# Substitutions in an antibody Fv against Enterococcus faecalis LacA

Target, galactose-6-phosphate isomerase subunit LacA: MRVILGSDLDGIKLKAEMKQYLLQEKVEVIDKSESASEDFIEATLAVAHEVLKDTESLGIVFDGYGAGSFMTAAKIKGMIVAELSDERSAYMAREHNNARMITVGAKIVGTELAKNIIKEFLTGHYAGGRHQIRVDMLNKMA

Starting Fv: VH: QVQLVQSGAEVKKPGASVKVSCKASGYTSTLIAYHWVRQAPGQGLEWMGYIVLAFSVLKYNEKFKGKATMTSDTSASTAYMELSSLRSDDTAVYYCARNKPNKRALHYWGQGTTVTVSS VL: DIVMTQSPSTLSASVGDRVTITCKASQSIDEGLAWYQQKPGKAPKLLISDADTLQSGVPSRFSGSGSGTEFTLTISSLQPDDFATYFCQQNYDRVYTFGQGTKLEIK

Predicted structure:
């Protein structure tokens, strides 16, 4: 299972810290922003394109506040994305909504909270069941 | 071709400990859990807990807290379960199992490790 | 913990019979239920995930149904290879629990 990272200039430092954290855990990482993407739209599209190459990959985009990347990803057909600033929301997004991407604001969360958000997102398992009805409705939109 | 290979059968005395291993091949993600499942002779299946090798994320069935300790060696793609202070009612087959990515059901099973505790 | 109760505990049947095994949950688990088959001396084998999703390589005579608190495994025409013990398992939350098992025996 691959983890795809991207960021604009505002998110590049936090992305680099999280990349190091993931590599220390021997997680397979594909970095779409080795240097900062021109803007959060470019970062988000690069990550989303890579995530959609398979059914298992997960994506994380870092920008200033998380909202711009979230809005961008939400317009991509087949992408379920969540903007996160806490680990409980990360749990819910992964487990109940089958989120394949998250966005994190580097001006909103610190390093330790970002680690907890990513850990909850990546180690969660989608529950299915009644949640699948809503996931199917979301996937038909866009 | 995911495979889970467990360590061999063990015979132990009461009060001893045992460490069972489960080595994965064919799938290298550290984000997918290793589950441990117990089956006493003639009995049903009992879920003991899981470990995710990435971040060492643990969840124990409360019944087995203090009895079982789950650990891992990420570089060896191996999960371990240690049972301490063995009693005769710890005699069972111990299975490791893994889910598929983004699935909760246990798709892959090891062959099982028989632990026999006898005086 | 979510308690899973299977019925019957033992079922005697003949080749060609239609058999039904029931699993009840102590609370709603939506479709977070799996069915496993186990033969003596072997590891369990996953048959059905998400209450009704047949796994690859499992014969189409097996089917699962139900949601909420009641679930059914059905074998439409029993074959000799189907005599085994069957377990349901909830995986709705992170604390998994199995039913006590149903032994399917030749009549």
């Amino acid at each position: 299972m691959r983890v795809i990272l991207g960021s604009d200039l505002d998110g590049i430092k936090l992305k680099a810290e999280m990349k190091q954290y993931l590599l220390q855990e021997k997680v397979e990482v594909i970095d779409k922003s080795e240097s900062a993407s021109e803007d959060f739209i470019e970062a988000t599209l690069a990550v989303a394109h890579e995530v959609l190459k398979d059914t298992e990959s997960l994506g994380i985009v870092f920008d200033g506040y998380g909202a711009g990347s979230f809005m961008t990803a939400a317009k991509i057909k087949g992408m379920i994305v969540a903007e996160l600033s806490d680990e409980r929301s990360a749990y819910m997004a992964r487990e109940h909504n089958n989120a394949r991407m998250i966005t994190v604001g580097a001006k909103i969360v610190g390093t330790e909270l970002a680690k907890n958000i990513i850990k909850e997102f990546l180690t969660g398992h989608y529950a299915g069941g009644r949640h699948q009805i809503r996931v199917d409705m979301l996937n038909k939109m866009a | 071709q995911v495979q889970l290979v467990q360590s061999g059968a063990e015979v132990k005395k009461p009060g001893a400990s045992v460490k069972v291993s489960c080595k994965a091949s064919g799938y290298t993600s550290t984000l997918i859990a290793y589950h441990w499942v117990r089956q006493a002779p003639g009995q049903g299946l009992e879920w003991m807990g899981y470990i995710v090798l990435a971040f060492s994320v643990l969840k124990y069935n409360e019944k087995f807290k203090g009895k079982a300790t789950m650990t891992s060696d990420t570089s060896a793609s191996t999960a371990y379960m240690e049972l301490s202070s063995l009693r005769s009612d710890d005699t069972a087959v111990y299975y490791c199992a893994r889910n598929k990515p983004n699935k909760r059901a246990l798709h892959y099973w090891g062959q099982g490790t028989t632990v026999t505790v006898s005086s | 913990d979510i308690v899973m109760t299977q019925s019957p505990s033992t079922l005697s049947a003949s080749v060609g019979d239609r058999v039904t095994i029931t699993c009840k949950a102590s609370q709603s688990i939506d479709e977070g239920l799996a069915w496993y088959q186990q033969k003596p001396g072997k590891a369990p084998k996953l048959l059905i995930s998400d209450a009704d999703t047949l796994q690859s390589g499992v014969p189409s005579r097996f089917s699962g149904s139900g949601s909420g608190t009641e679930f059914t495994l059905t074998i439409s025409s029993l074959q000799p290879d189907d005599f085994a013990t069957y377990f349901c398992q909830q995986n709705y939350d992170r604390v998994y629990t199995f039913g006590q098992g149903t032994k399917l025996e030749i009549k």

Numbering is sequential along each chain, and binder residues are marked VH or VL. All structures and outcomes here are computed, and none has been checked by experiment.

At one side of the site, VH Leu31 rests against target Met1, Val27 and Leu122, while VH Phe55 meets target Tyr21, Glu25, Lys119 and Thr123. CDR-H3 reaches target Glu56, Arg94 and the His125 loop. The light chain lies against target Gly129 and Arg130, and VL Arg94 pairs with target Glu95 and Glu120.

## Variant 1: VH I32A and A54S

With VH I32A and A54S, the binder is predicted to underperform the starting design, which remains the reference. In CDR-H1, VH Ala32 gives up a faint contact with target Met1. In CDR-H2, VH Ser54 hydrogen-bonds to the backbone of target Glu25, which alanine only grazes. However, VH Thr30 shifts its own hydrogen bond from that backbone to that of target Lys26 and stops packing there. The new hydroxyl may simply displace an existing partner.

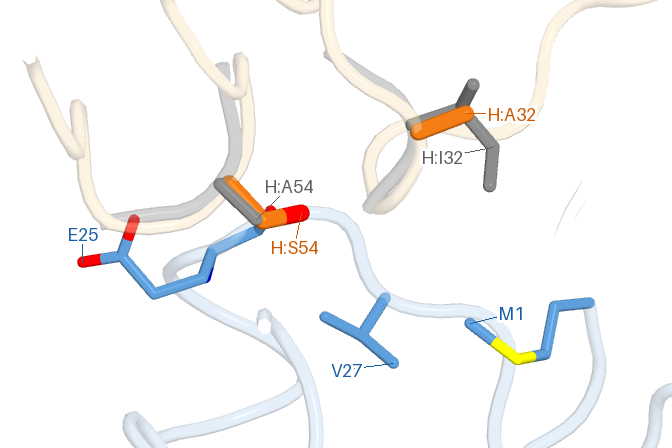
VH A54S and I32A near target Met1, Glu25 and Val27, with old side chains gray, new ones orange and target residues blue. These views use one predicted model apiece and draw its polar contacts as dashes; only those that persist from model to model count as bonds in the text.

## Variant 2: VH N102L and R104P

VH N102L with R104P likely favors complex formation in the model, and this variant becomes the reference. In CDR-H3, VH Leu102 trades asparagine's hydrogen bond to target Arg94 for packing against target Met1, Glu56 and Leu58. VH Pro104 stays against target His125 but loses arginine's other contacts, including a salt bridge to target Glu95. The VL Asn91 backbone gains a hydrogen bond to target His125. Nonpolar burial and a stiffer loop plausibly outweigh the lost polar contacts, though neither substitution is isolated.

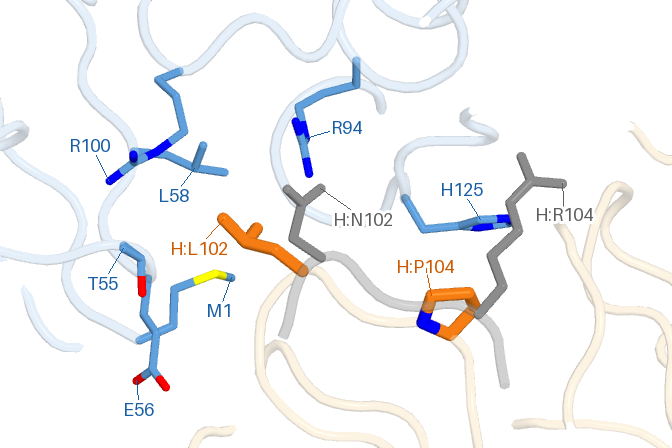
VH N102L and R104P with target Met1, Glu56, Leu58, Arg94 and His125.

## Variant 3: VH L53F and S56N

Predicted binding after VH L53F and S56N is on par with that of the reference, which is kept. Neither new CDR-H2 side chain holds a target contact, and the old ones offer only a graze of target Glu25 by VH Leu53. Elsewhere, added packing on target His125 may offset losses at target Lys26 and Lys119.

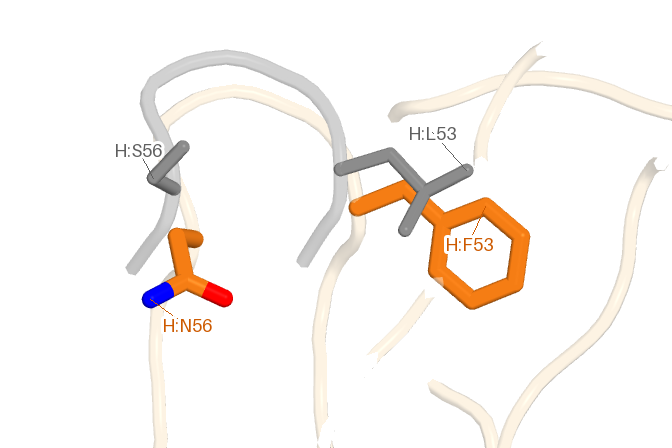
VH L53F and S56N, with no target residue near enough to draw.

## Variant 4: VH L31I, V52L, A54K and VL E31T

The combination of VH L31I, V52L, A54K and VL E31T appears highly detrimental to predicted binding and is dropped. The complex cannot be placed reliably, so its contacts are unknown. In the reference, VH Leu31 fits against hydrophobic target Met1, Val27 and Leu122, VH Val52 and Ala54 skim the surface, and VL Glu31 meets target Gly129. A β-branched isoleucine or a long lysine could spoil this fit, but the cause is unresolved.

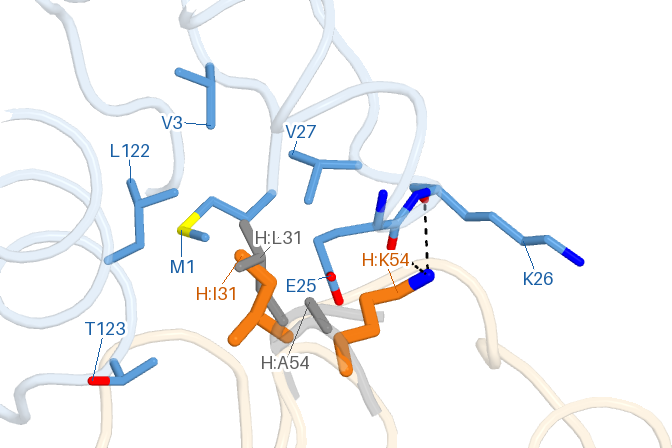
VH L31I and A54K with target Met1, Glu25, Val27, Leu122 and Thr123.

## Variant 5: VH L53F, L102F and VL D93S

With VH L53F, L102F and VL D93S, the binder is expected to underperform the reference, which stays. VH Phe102 keeps leucine's partners, adds target Arg94 and forms a backbone hydrogen bond with target Tyr126. VH Phe53 remains peripheral. Target His125 loses its light contact with VL residue 93 and its bond to VL Asn91, while VH Val57 leaves target Lys119. Accommodating the larger ring may disturb other parts of the interface, though the contacts do not settle this.

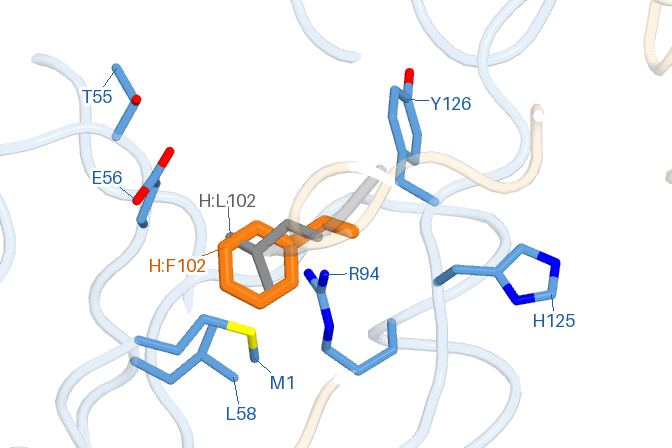
VH L102F with target Met1, Glu56, Leu58, Arg94 and Tyr126.

## Variant 6: VH L31W, L53H, F55L and VL Y96S

Together, VH L31W, L53H, F55L and VL Y96S are predicted to strongly disfavor complex formation and are discarded. No dependable binding geometry emerges. In the reference, VH Leu53 and VL Tyr96 make only marginal contact, whereas VH Leu31 and Phe55 pack extensively. Tryptophan may crowd the patch around target Val27, and leucine may underfill the space by target Tyr21 and Lys119.

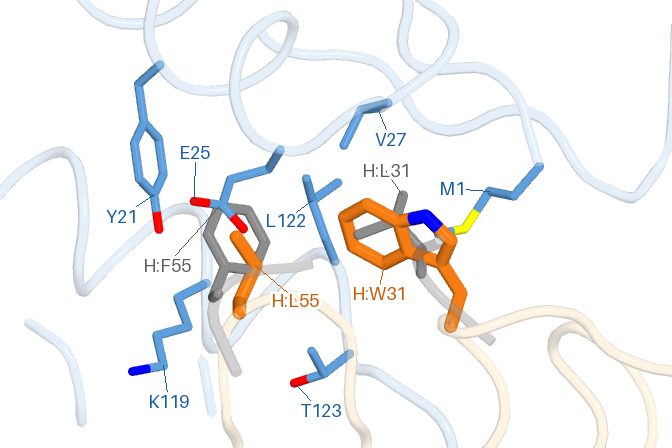
VH F55L and L31W with target Met1, Tyr21, Val27, Lys119 and Leu122.

## Variant 7: VH A33H, VL N91Y and D93T

Computed binding after VH A33H with VL N91Y and D93T is slightly better, making this the new reference. VH His33 in CDR-H1 hydrogen-bonds to the backbone of target Thr123, whereas alanine has no lasting contact. VH Ser29 also engages target Met1. In CDR-L3, VL Tyr91 preserves the backbone bond to target His125, and VL Thr93 stays marginal. Histidine's longer, polar reach is a plausible but unisolated contributor.

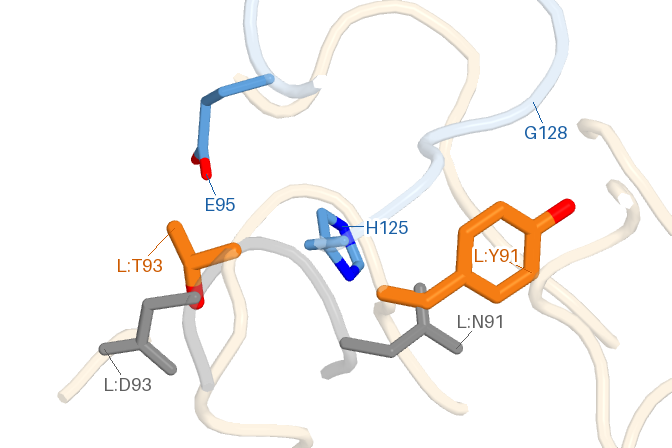
VL N91Y and D93T with target Glu95, His125 and Gly128.

## Variant 8: VH L53F, S56N, K103E and VL Y96R

The set VH L53F, S56N, K103E and VL Y96R appears slightly beneficial to modelled binding and is carried into the reference. In CDR-L3, VL Arg96 replaces tyrosine's packing on target His125 with a hydrogen bond, and VL Glu31 gains one to the backbone of target Arg130. The changed VH residues have little or no target contact, and VH L53F with S56N is neutral in variant 3. This points tentatively to arginine as a donor to the imidazole, although a charge effect from VH Glu103 remains possible.

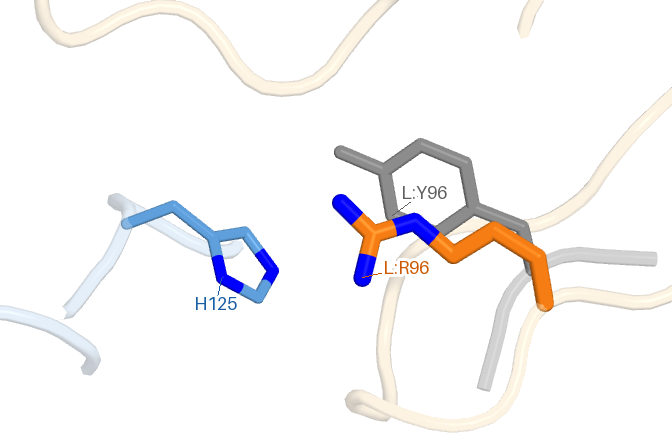
VL Y96R beside target His125.

## Variant 9: VH S29M and VL R94Y

With VH S29M and VL R94Y, the binder is predicted to perform like the reference, which is retained. VH Met29 only brushes target Met1, where serine packs. In CDR-L3, VL Tyr94 abandons target Tyr91 and the salt bridges to target Glu95 and Glu120, settling against target His125. VH Val52 and Val57 regain packing. Either these gains compensate, or the salt bridges contribute little after the cost of shedding water.

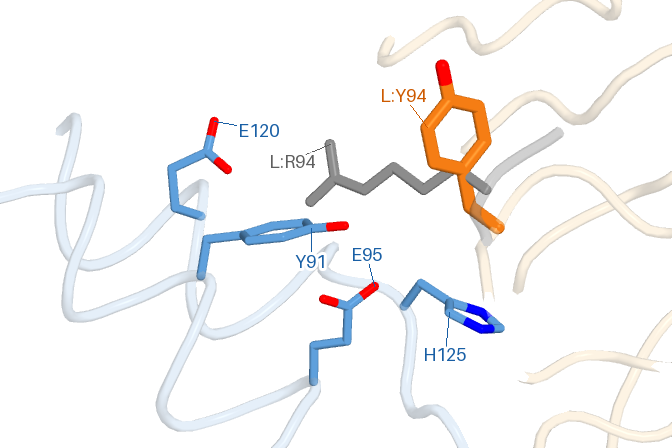
VL R94Y with target Tyr91, Glu95, Glu120 and His125.

## Variant 10: VH E103K and VL Y91L

VH E103K with VL Y91L likely leaves modelled complex formation unaffected, so the reference stands. VH Lys103 just reaches target His125, while glutamate makes no persistent contact. VL Leu91 skims target Ala127 as tyrosine does. Both side chains seem too peripheral to matter much.

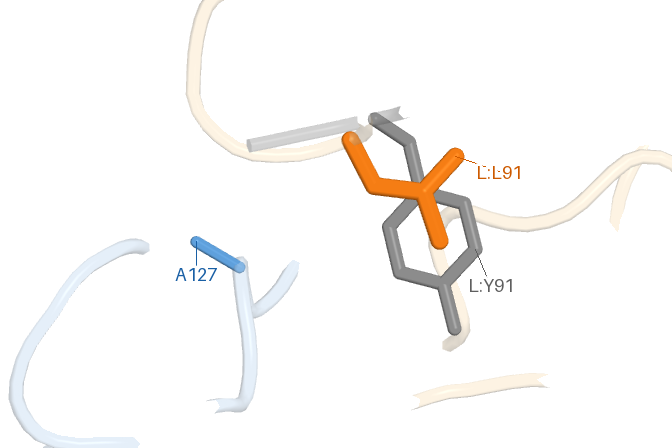
VL Y91L beside target Ala127.

## Variant 11: VH V57L and VL R94K

Expected binding after VH V57L and VL R94K is worse than that of the reference, and neither is kept. In CDR-H2, VH Leu57 packs against target Thr123 as valine does. VL Lys94 retains target Tyr91 and Glu120 but loses target Glu95, perhaps because its amine spans less than a guanidinium group. Variant 9 tolerates losing that bridge, however, so the added bulk at VH residue 57 is also suspect.

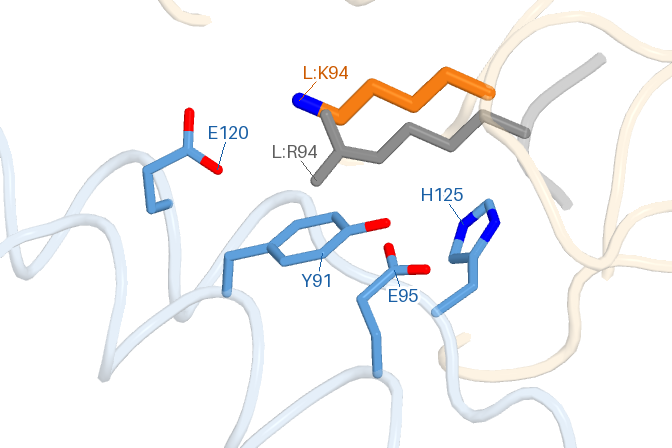
VL R94K with target Tyr91, Glu95, Glu120 and His125.

## Variant 12: VH E103K, VL Y91I and T93S

VH E103K with VL Y91I and T93S appears inconsequential for predicted binding, and the reference is unchanged. VH residue 103 stays off the target, and VL Ser93 gains only a graze of target His125. The backbones of VL Ile91 and Tyr92 hydrogen-bond to that histidine, possibly balancing the lost bond between VL Glu31 and target Arg130.

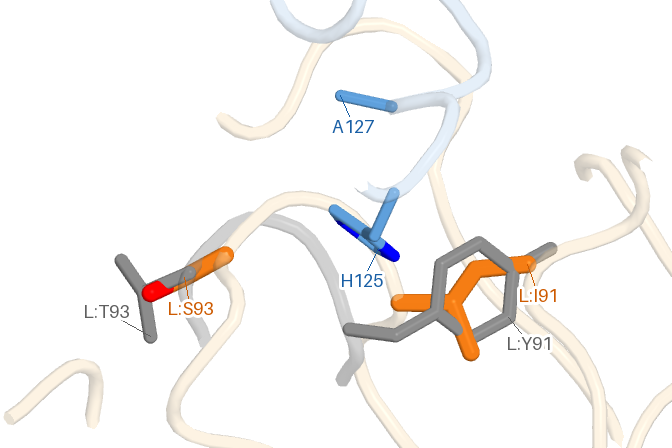
VL Y91I and T93S with target His125 and Ala127.

## Variant 13: VH H33P, N56S and L102N

With VH H33P, N56S and L102N, the binder is computed to underperform the reference and is set aside. VH Asn102 hydrogen-bonds to target Thr55, Glu56 and Arg94 but surrenders leucine's packing, which in this reference covers target Met1, Glu56, Leu58, Arg94 and Arg100. VH Pro33 meets target His125 instead of bonding to target Thr123, VL Arg96 loses its hydrogen bond, and VH residue 56 remains free. In line with variant 2, polar bonds at VH residue 102 seem a poor exchange for nonpolar packing, though proline may share the blame.

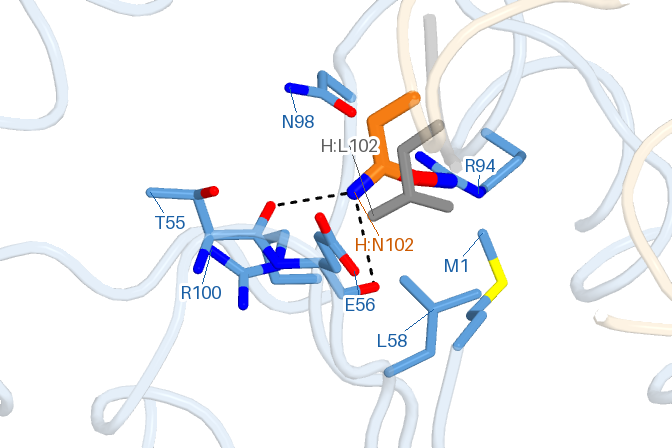
VH L102N with target Met1, Thr55, Glu56, Leu58, Arg94 and Arg100.

## Variant 14: VH V57Y and L102I

VH V57Y with L102I is expected to strongly disfavor complex formation, and the reference holds. VH Ile102 keeps target Met1, Glu56 and Leu58 but misses target Arg94 and Arg100, while VH Tyr57 still meets target Thr123. VH His33 no longer packs on that threonine, and VL Arg96 loses its bond to target His125. Altered branching or aromatic bulk may shift the interface, but these contacts only partly explain so large a drop.

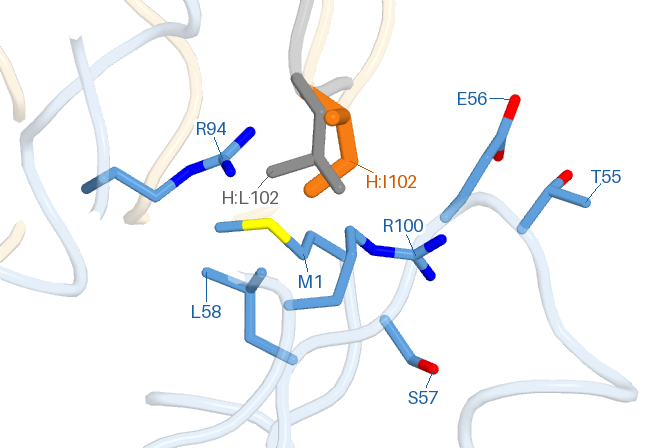
VH L102I with target Met1, Glu56, Leu58, Arg94 and Arg100.

## Variant 15: VH E103K and VL Y91T

Predicted binding after VH E103K and VL Y91T is on par with that of the reference, so neither is adopted. VH residue 103 again has no stable partner, and VL Thr91, like tyrosine, only skims the target loop. VL Arg94 loses its bridge to target Glu120 but gains packing on target His125, with no evident net cost.

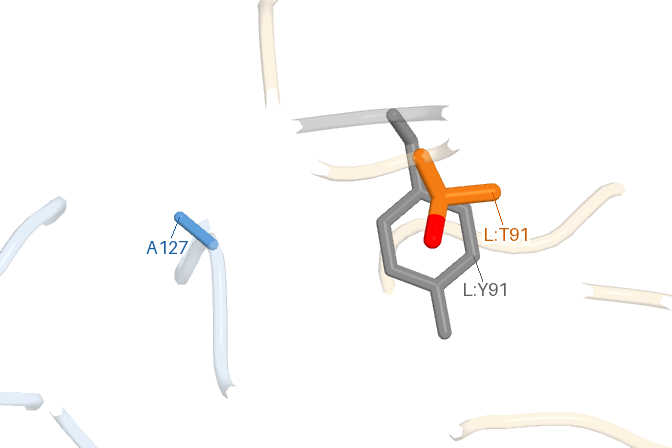
VL Y91T beside target Ala127.

## The resulting design and what LacA asks of a binder

The best design is variant 8, which has a confidently modelled interface and is predicted to bind far better than the start. It carries VH A33H, L53F, S56N, N102L, K103E and R104P, with VL N91Y, D93T and Y96R.

Final Fv: VH: QVQLVQSGAEVKKPGASVKVSCKASGYTSTLIHYHWVRQAPGQGLEWMGYIVFAFNVLKYNEKFKGKATMTSDTSASTAYMELSSLRSDDTAVYYCARNKPLEPALHYWGQGTTVTVSS VL: DIVMTQSPSTLSASVGDRVTITCKASQSIDEGLAWYQQKPGKAPKLLISDADTLQSGVPSRFSGSGSGTEFTLTISSLQPDDFATYFCQQYYTRVRTFGQGTKLEIK

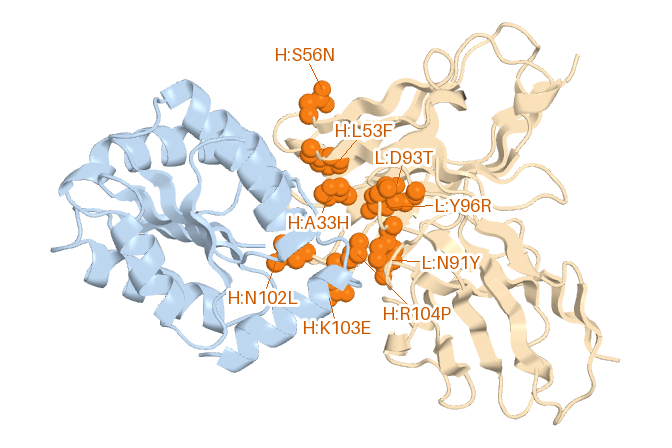
The final complex, with the target pale blue, the binder pale orange and side chains that differ from the start as orange spheres.

The predictions favor closely fitted hydrophobic side chains. VH Leu102, introduced alongside VH Pro104, covers target Met1, Glu56 and Leu58, and variants with asparagine, phenylalanine or isoleucine there all fare worse. VH Leu31 and Phe55 appear to anchor the neighboring surface around target Val27, Leu122 and Tyr21.

Around this packing, the predictions modestly favor polar side chains long enough to reach the target Thr123 backbone and target His125, as VH His33 and VL Arg96 do. VL Arg94 suits target Glu95 and Glu120, although a tyrosine variant does about as well. VH residues 53, 56 and 103 and VL residue 91 tolerate some variety.

Because substitutions always come in groups, these individual preferences are inferences. With that limit, the predictions argue against reshaping VH Leu31, Phe55 or Leu102, enlarging VH Ala54 or Val57, and giving up fitted nonpolar packing merely to add hydrogen bonds.